Engineer: An asparagine, flanked by arginine and phenylalanine, marks this site on a DUF5071 domain-containing protein from Paenibacillus. The target sequence is: MGNLPLSKMDYESIKKLKQLNKNDLLDLIEGLSIYLKDRNFPIFEDVVELLLNFNKELIPFINRIFEGEESDWKLNVLEYLLPQFPIGVLIELEVSLIKIVETPTTLDRELEVDIAAKEVLKKIQA

The starting minibinder, 70 residues long, is: MDEADIYTFRFRLAGQPPRPLRVNVTDPDEIRRSAAEFTAGYSPRERERFYRHFRHDFRRDFPEVLAELE

How do they meet?

Analyst: All structures and outcomes here are computed, not measured. That asparagine, target Asn40, hydrogen-bonds with Tyr7 and Arg10 on the binder's first strand and Asp57 on its second helix. The helix also faces target Asp72, Leu111 and Glu112. Each mutant is compared with its parent, the best design so far.

Engineer: If the binder carries His53Ile, does binding get stronger?

Analyst: Yes, it is predicted to, and this becomes the parent. Both side chains rest against target Leu111 from the second helix, but nonpolar isoleucine probably suits leucine better.

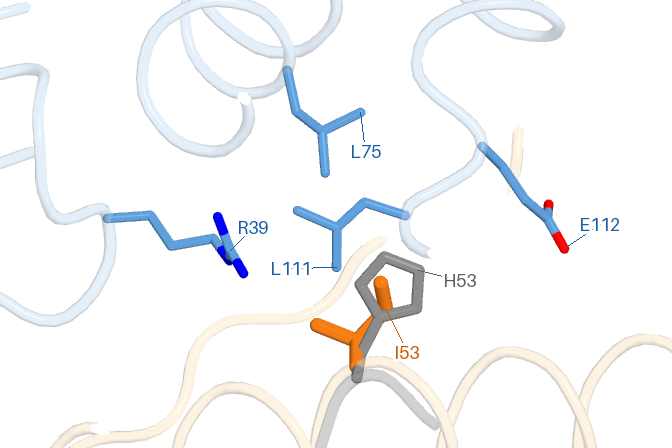
His53Ile, with the old side chain gray, the new one orange, and target residues including Leu75 and Leu111 blue. Only one of the repeated predictions is pictured each time, with dashes for its possible hydrogen bonds; the description keeps to bonds found in a majority of the models.

Engineer: Is His56Ser expected to enhance or reduce affinity?

Analyst: It is expected to reduce it sharply. Binder His56 hydrogen-bonds to target Asp72 and lies against Leu107 and Leu111. Serine is probably too short for that, though the mutant has no reliable modelled placement.

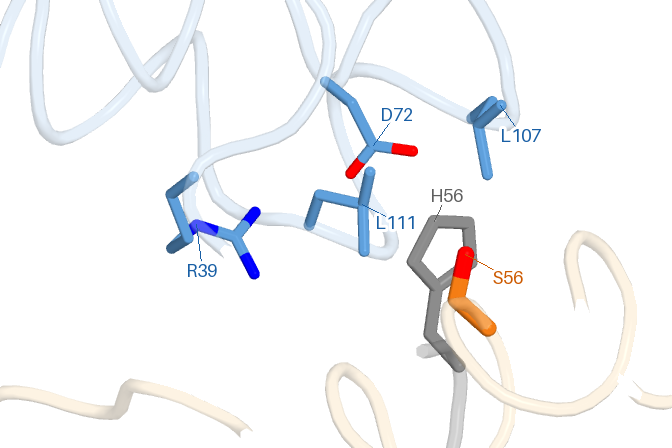
His56Ser with target Asp72, Leu107 and Leu111.

Engineer: Does Arg49Gln with Asp61Glu sacrifice binding strength?

Analyst: Yes, the predicted loss is large, and the docking becomes uncertain. Glutamine cannot reproduce binder Arg49's salt bridges to target Glu79 and Glu112, while position 61, near target Asp38 in the parent, stays negative. Either substitution could contribute.

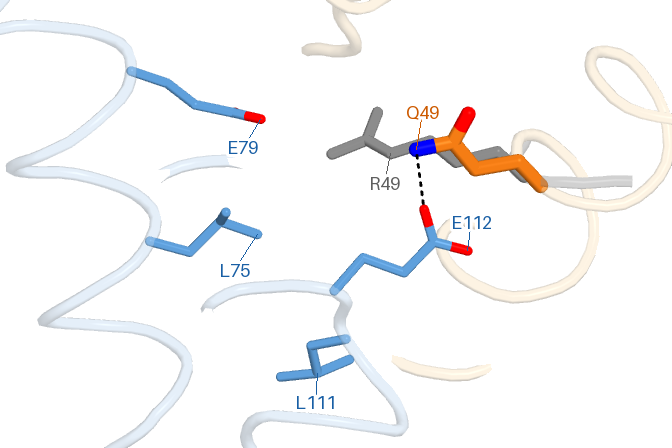
Arg49Gln with target Glu79 and Glu112.

Engineer: Would I regret ordering Phe9Lys with Arg10Trp?

Analyst: Probably; predicted binding is far worse, with no dependable complex. Binder Phe9 only grazes target Asn40, but Arg10 pairs with target Glu45 and hydrogen-bonds to the backbone of Arg39 and Phe41. Bulky, neutral tryptophan seems a poor replacement, although its effect isn't isolated.

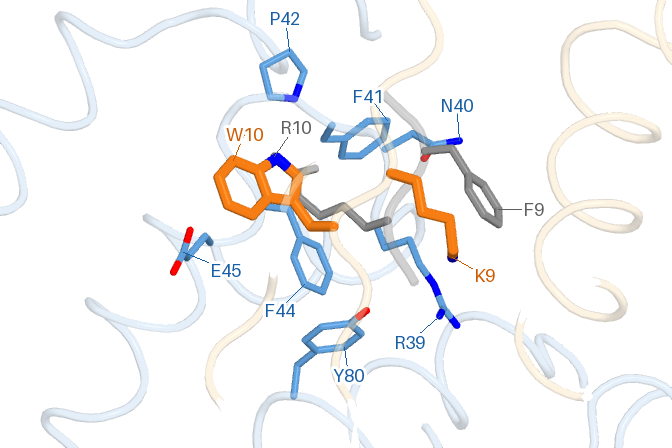
Phe9Lys and Arg10Trp with target Asn40, Phe44 and Glu45.

Engineer: Would Arg12Glu strengthen binding?

Analyst: No, it is predicted to weaken instead. Arg12, in a binder loop, hydrogen-bonds to the backbone of target Glu79. Glutamate still touches that residue but loses the bond and brings like charges together, plausibly explaining the decline.

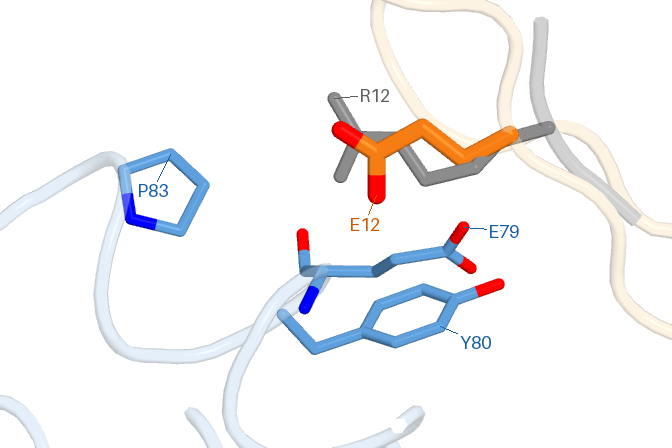
Arg12Glu with target Glu79 and Tyr80.

Engineer: Should Arg52Asn with Asp57Glu raise or lower affinity?

Analyst: The expectation is lower affinity. Binder position 52 loses its salt bridge to target Glu112, and position 57 loses its bridge to target Arg39 while still bonding to Asn40. Binder Tyr7 also lets go of Asn40. Both charge and reach may matter here.

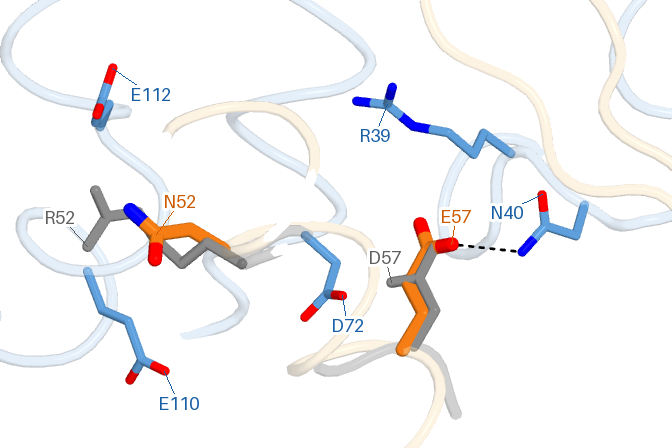
Arg52Asn and Asp57Glu with target Arg39, Asn40 and Glu112.

Engineer: Does Phe9Asp with Arg10Val cost binding strength?

Analyst: Yes, heavily in the prediction, and the binder's placement is unresolved. Valine cannot supply Arg10's salt bridge to target Glu45, and aspartate adds negative charge facing an acidic site. Both are plausible causes.

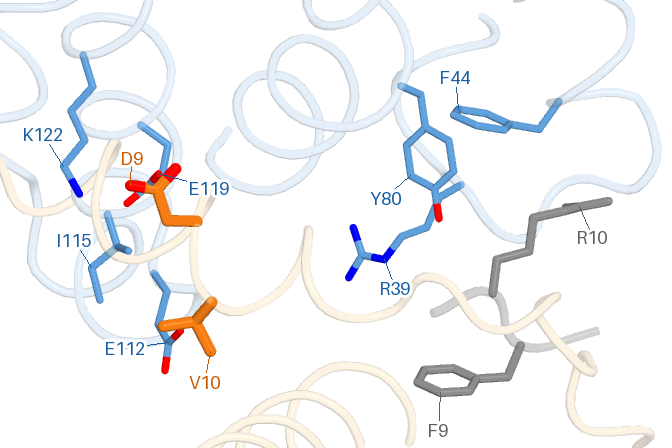
Phe9Asp and Arg10Val, laid onto the parent's pose, with target Arg39, Phe44 and Tyr80.

Engineer: Is Arg10Val with Arg12His an order I'd regret?

Analyst: Probably; modelled binding gets worse. Binder Val10 makes backbone hydrogen bonds to target Arg39 and Asn40, but the contacts with Phe44 and Glu45 disappear. Binder His12 trades the bond to target Glu79's backbone for packing and a hydrogen bond with Tyr80, apparently without compensating.

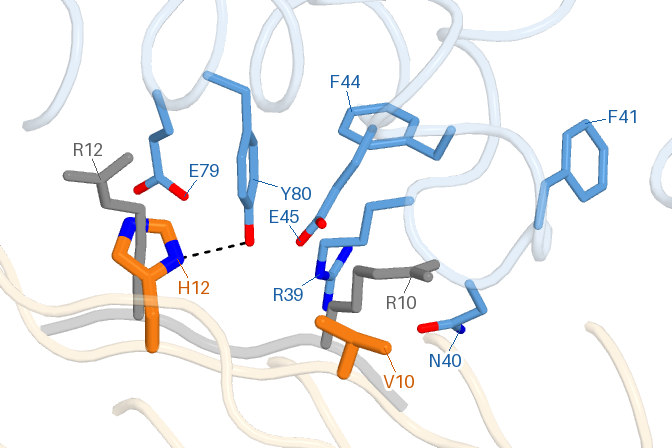
Arg10Val and Arg12His with target Asn40, Glu45, Glu79 and Tyr80.

Engineer: With Met1Asn and Arg12Val, would binding get stronger?

Analyst: Yes, much stronger by prediction, and both carry forward. Binder Val12 gives up the backbone bond to target Glu79 but nestles against Glu79 and Tyr80, while binder Arg49 gains a bond to target Leu111's backbone. Position 1 has no lasting contact before or after, so compact nonpolar packing is the likelier explanation, though the substitutions aren't separated.

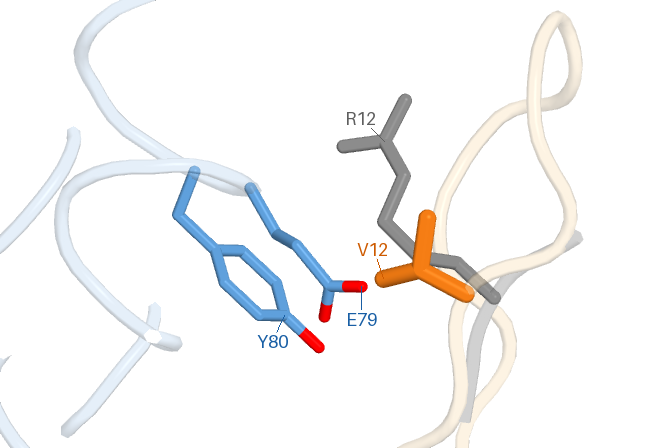
Arg12Val with target Glu79 and Tyr80.

Engineer: Is His56Arg affinity-enhancing or affinity-reducing?

Analyst: It is expected to be reducing. Arginine forms a salt bridge with target Asp72 but abandons histidine's packing against Leu107 and Leu111. Binder Arg49, Arg52 and Asp57 also lose salt bridges. Fit seems to outweigh charge here.

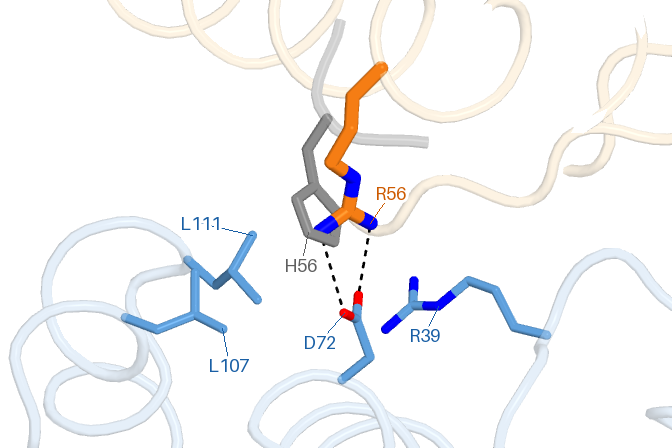
His56Arg with target Asp72, Leu107 and Leu111.

Engineer: Does Tyr7Arg sacrifice strength?

Analyst: Yes, computed binding falls steeply. Binder Tyr7 both leans on target Asn40 and hydrogen-bonds to it, whereas arginine finds no stable partner. Binder Phe9 picks up contact with Asn40, but that appears an inadequate substitute.

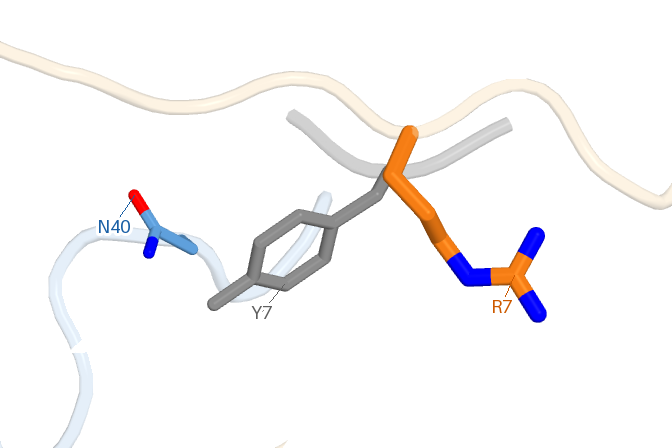
Tyr7Arg with target Asn40.

Engineer: Would I regret Glu3Val with Thr8Ile?

Analyst: No, predicted binding improves, making this the parent. Binder Thr8 only brushes target Asn40, whereas Ile8 settles against target Pro42, whose nonpolar ring plausibly suits it. Binder position 3 loses its contact with target Met9. The gain belongs to the pair.

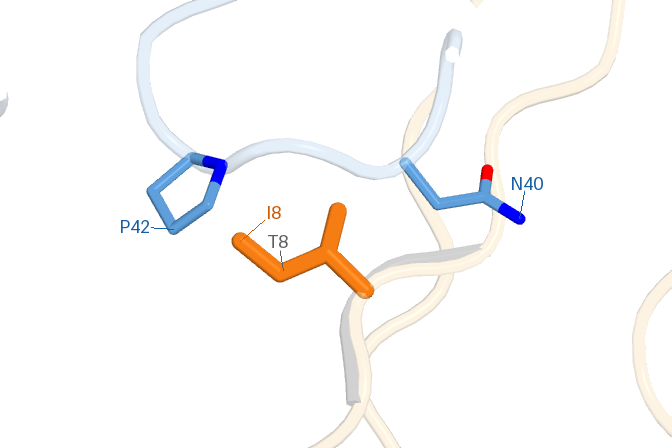
Thr8Ile with target Asn40 and Pro42.

Engineer: Which way does His56Arg with Phe62Ala move affinity?

Analyst: It is expected to fall. Binder Arg56 again bridges to target Asp72 at the expense of the leucine contacts. Binder position 62 has no persistent target contact either way, and the result agrees with His56Arg alone.

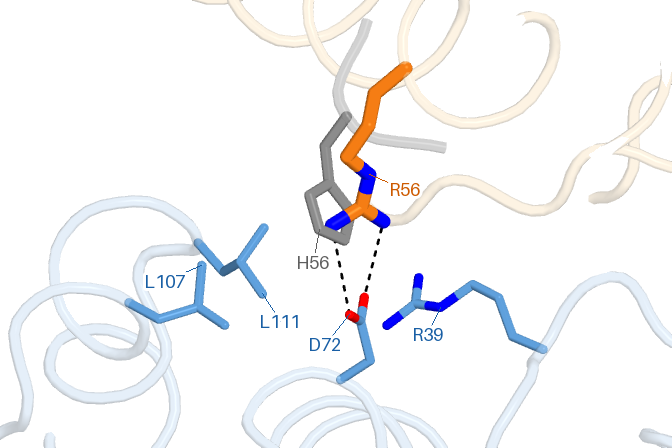
His56Arg with target Arg39, Asp72, Leu107 and Leu111.

Engineer: Does Pro18Arg with Arg59Trp give up binding strength?

Analyst: Yes, a great deal, as modelled. In the parent, binder Pro18 sits against target Tyr80, and binder Arg59 scarcely reaches target Glu110. Losing proline's packing and rigidity might hurt, but without a trustworthy mutant complex the cause stays open.

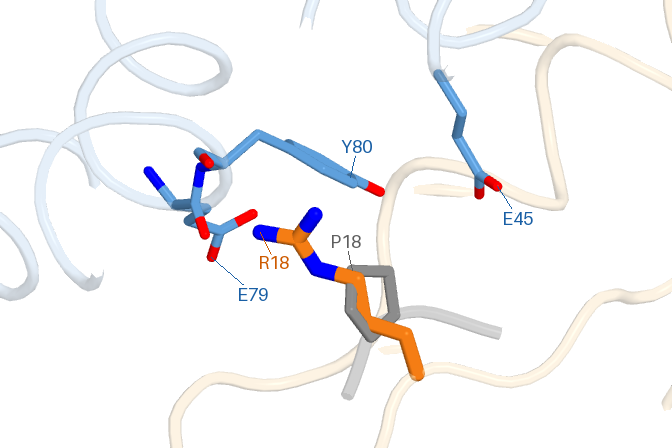
Pro18Arg, laid onto the parent's pose, with target Glu45, Glu79 and Tyr80.

Engineer: Would ordering Arg10Val with Arg49Tyr bring regret?

Analyst: Probably; predicted binding is much worse, and no convincing arrangement emerges. These binder arginines pair with target Glu45, Glu79 and Glu112, so neutral replacements presumably loosen both strand and helix.

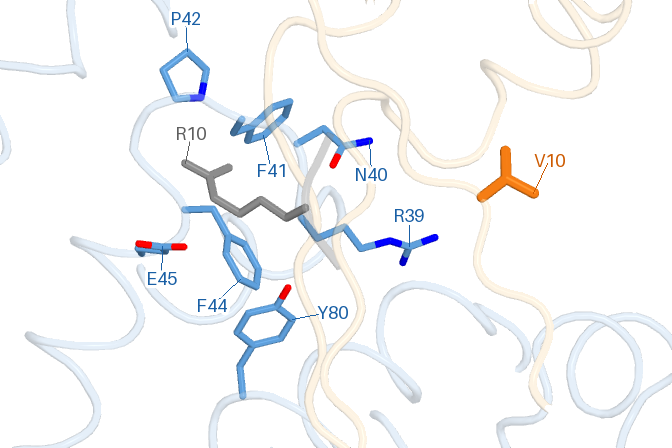
Arg10Val, laid onto the parent's pose, with target Asn40, Phe44 and Glu45.

Engineer: If the binder carries Phe11Leu, does it bind more tightly?

Analyst: No, it is predicted to bind more weakly. Either side chain only skims target Tyr80, so the local contacts don't explain this. Elsewhere, binder Arg49 loses its bond to target Leu111's backbone.

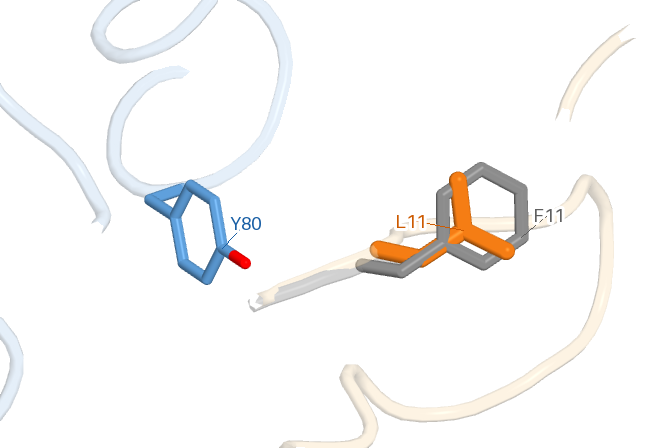
Phe11Leu with target Tyr80.

Engineer: Which design comes out best?

Analyst: The one carrying Met1Asn, Glu3Val, Thr8Ile, Arg12Val and His53Ile. It is predicted to bind far better than the start, with a confidently modelled interface. Its sequence is: NDVADIYIFRFVLAGQPPRPLRVNVTDPDEIRRSAAEFTAGYSPRERERFYRIFRHDFRRDFPEVLAELE

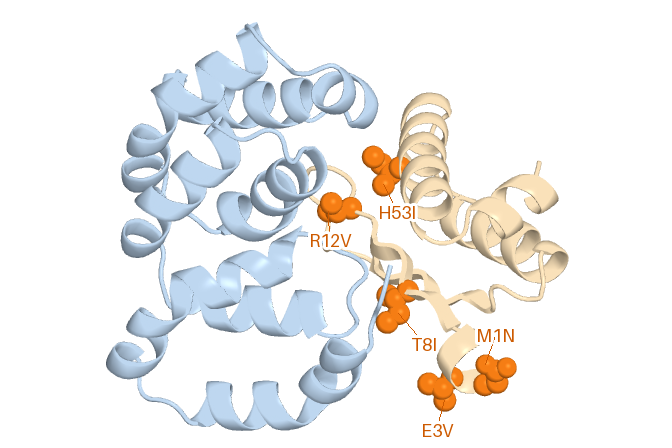
The final complex, with the target pale blue, the binder pale orange and side chains that differ from the start as orange spheres.

Engineer: What does this target want from a binder?

Analyst: The predictions favor a polar network edged with nonpolar packing. On the binder's strand, that means Tyr7 against target Asn40, and Arg10 reaching target Glu45 and the neighboring backbone. On the helix, they favor His56 spanning target Asp72, Leu107 and Leu111. Arginines at binder positions 49 and 52 facing target glutamates, and Asp57 facing target Arg39, also look useful, though their evidence, like Arg10's, comes from paired substitutions.

For packing, they favor binder Ile53 against target Leu111 and, less separably, binder Ile8 against target Pro42 and binder Val12 and Pro18 against target Tyr80. They also prefer phenylalanine to leucine at binder position 11. They disfavor placing an acid beside target Glu79, stripping out salt-bridging arginines, or swapping binder Tyr7 or His56 for arginine, however acidic the site looks.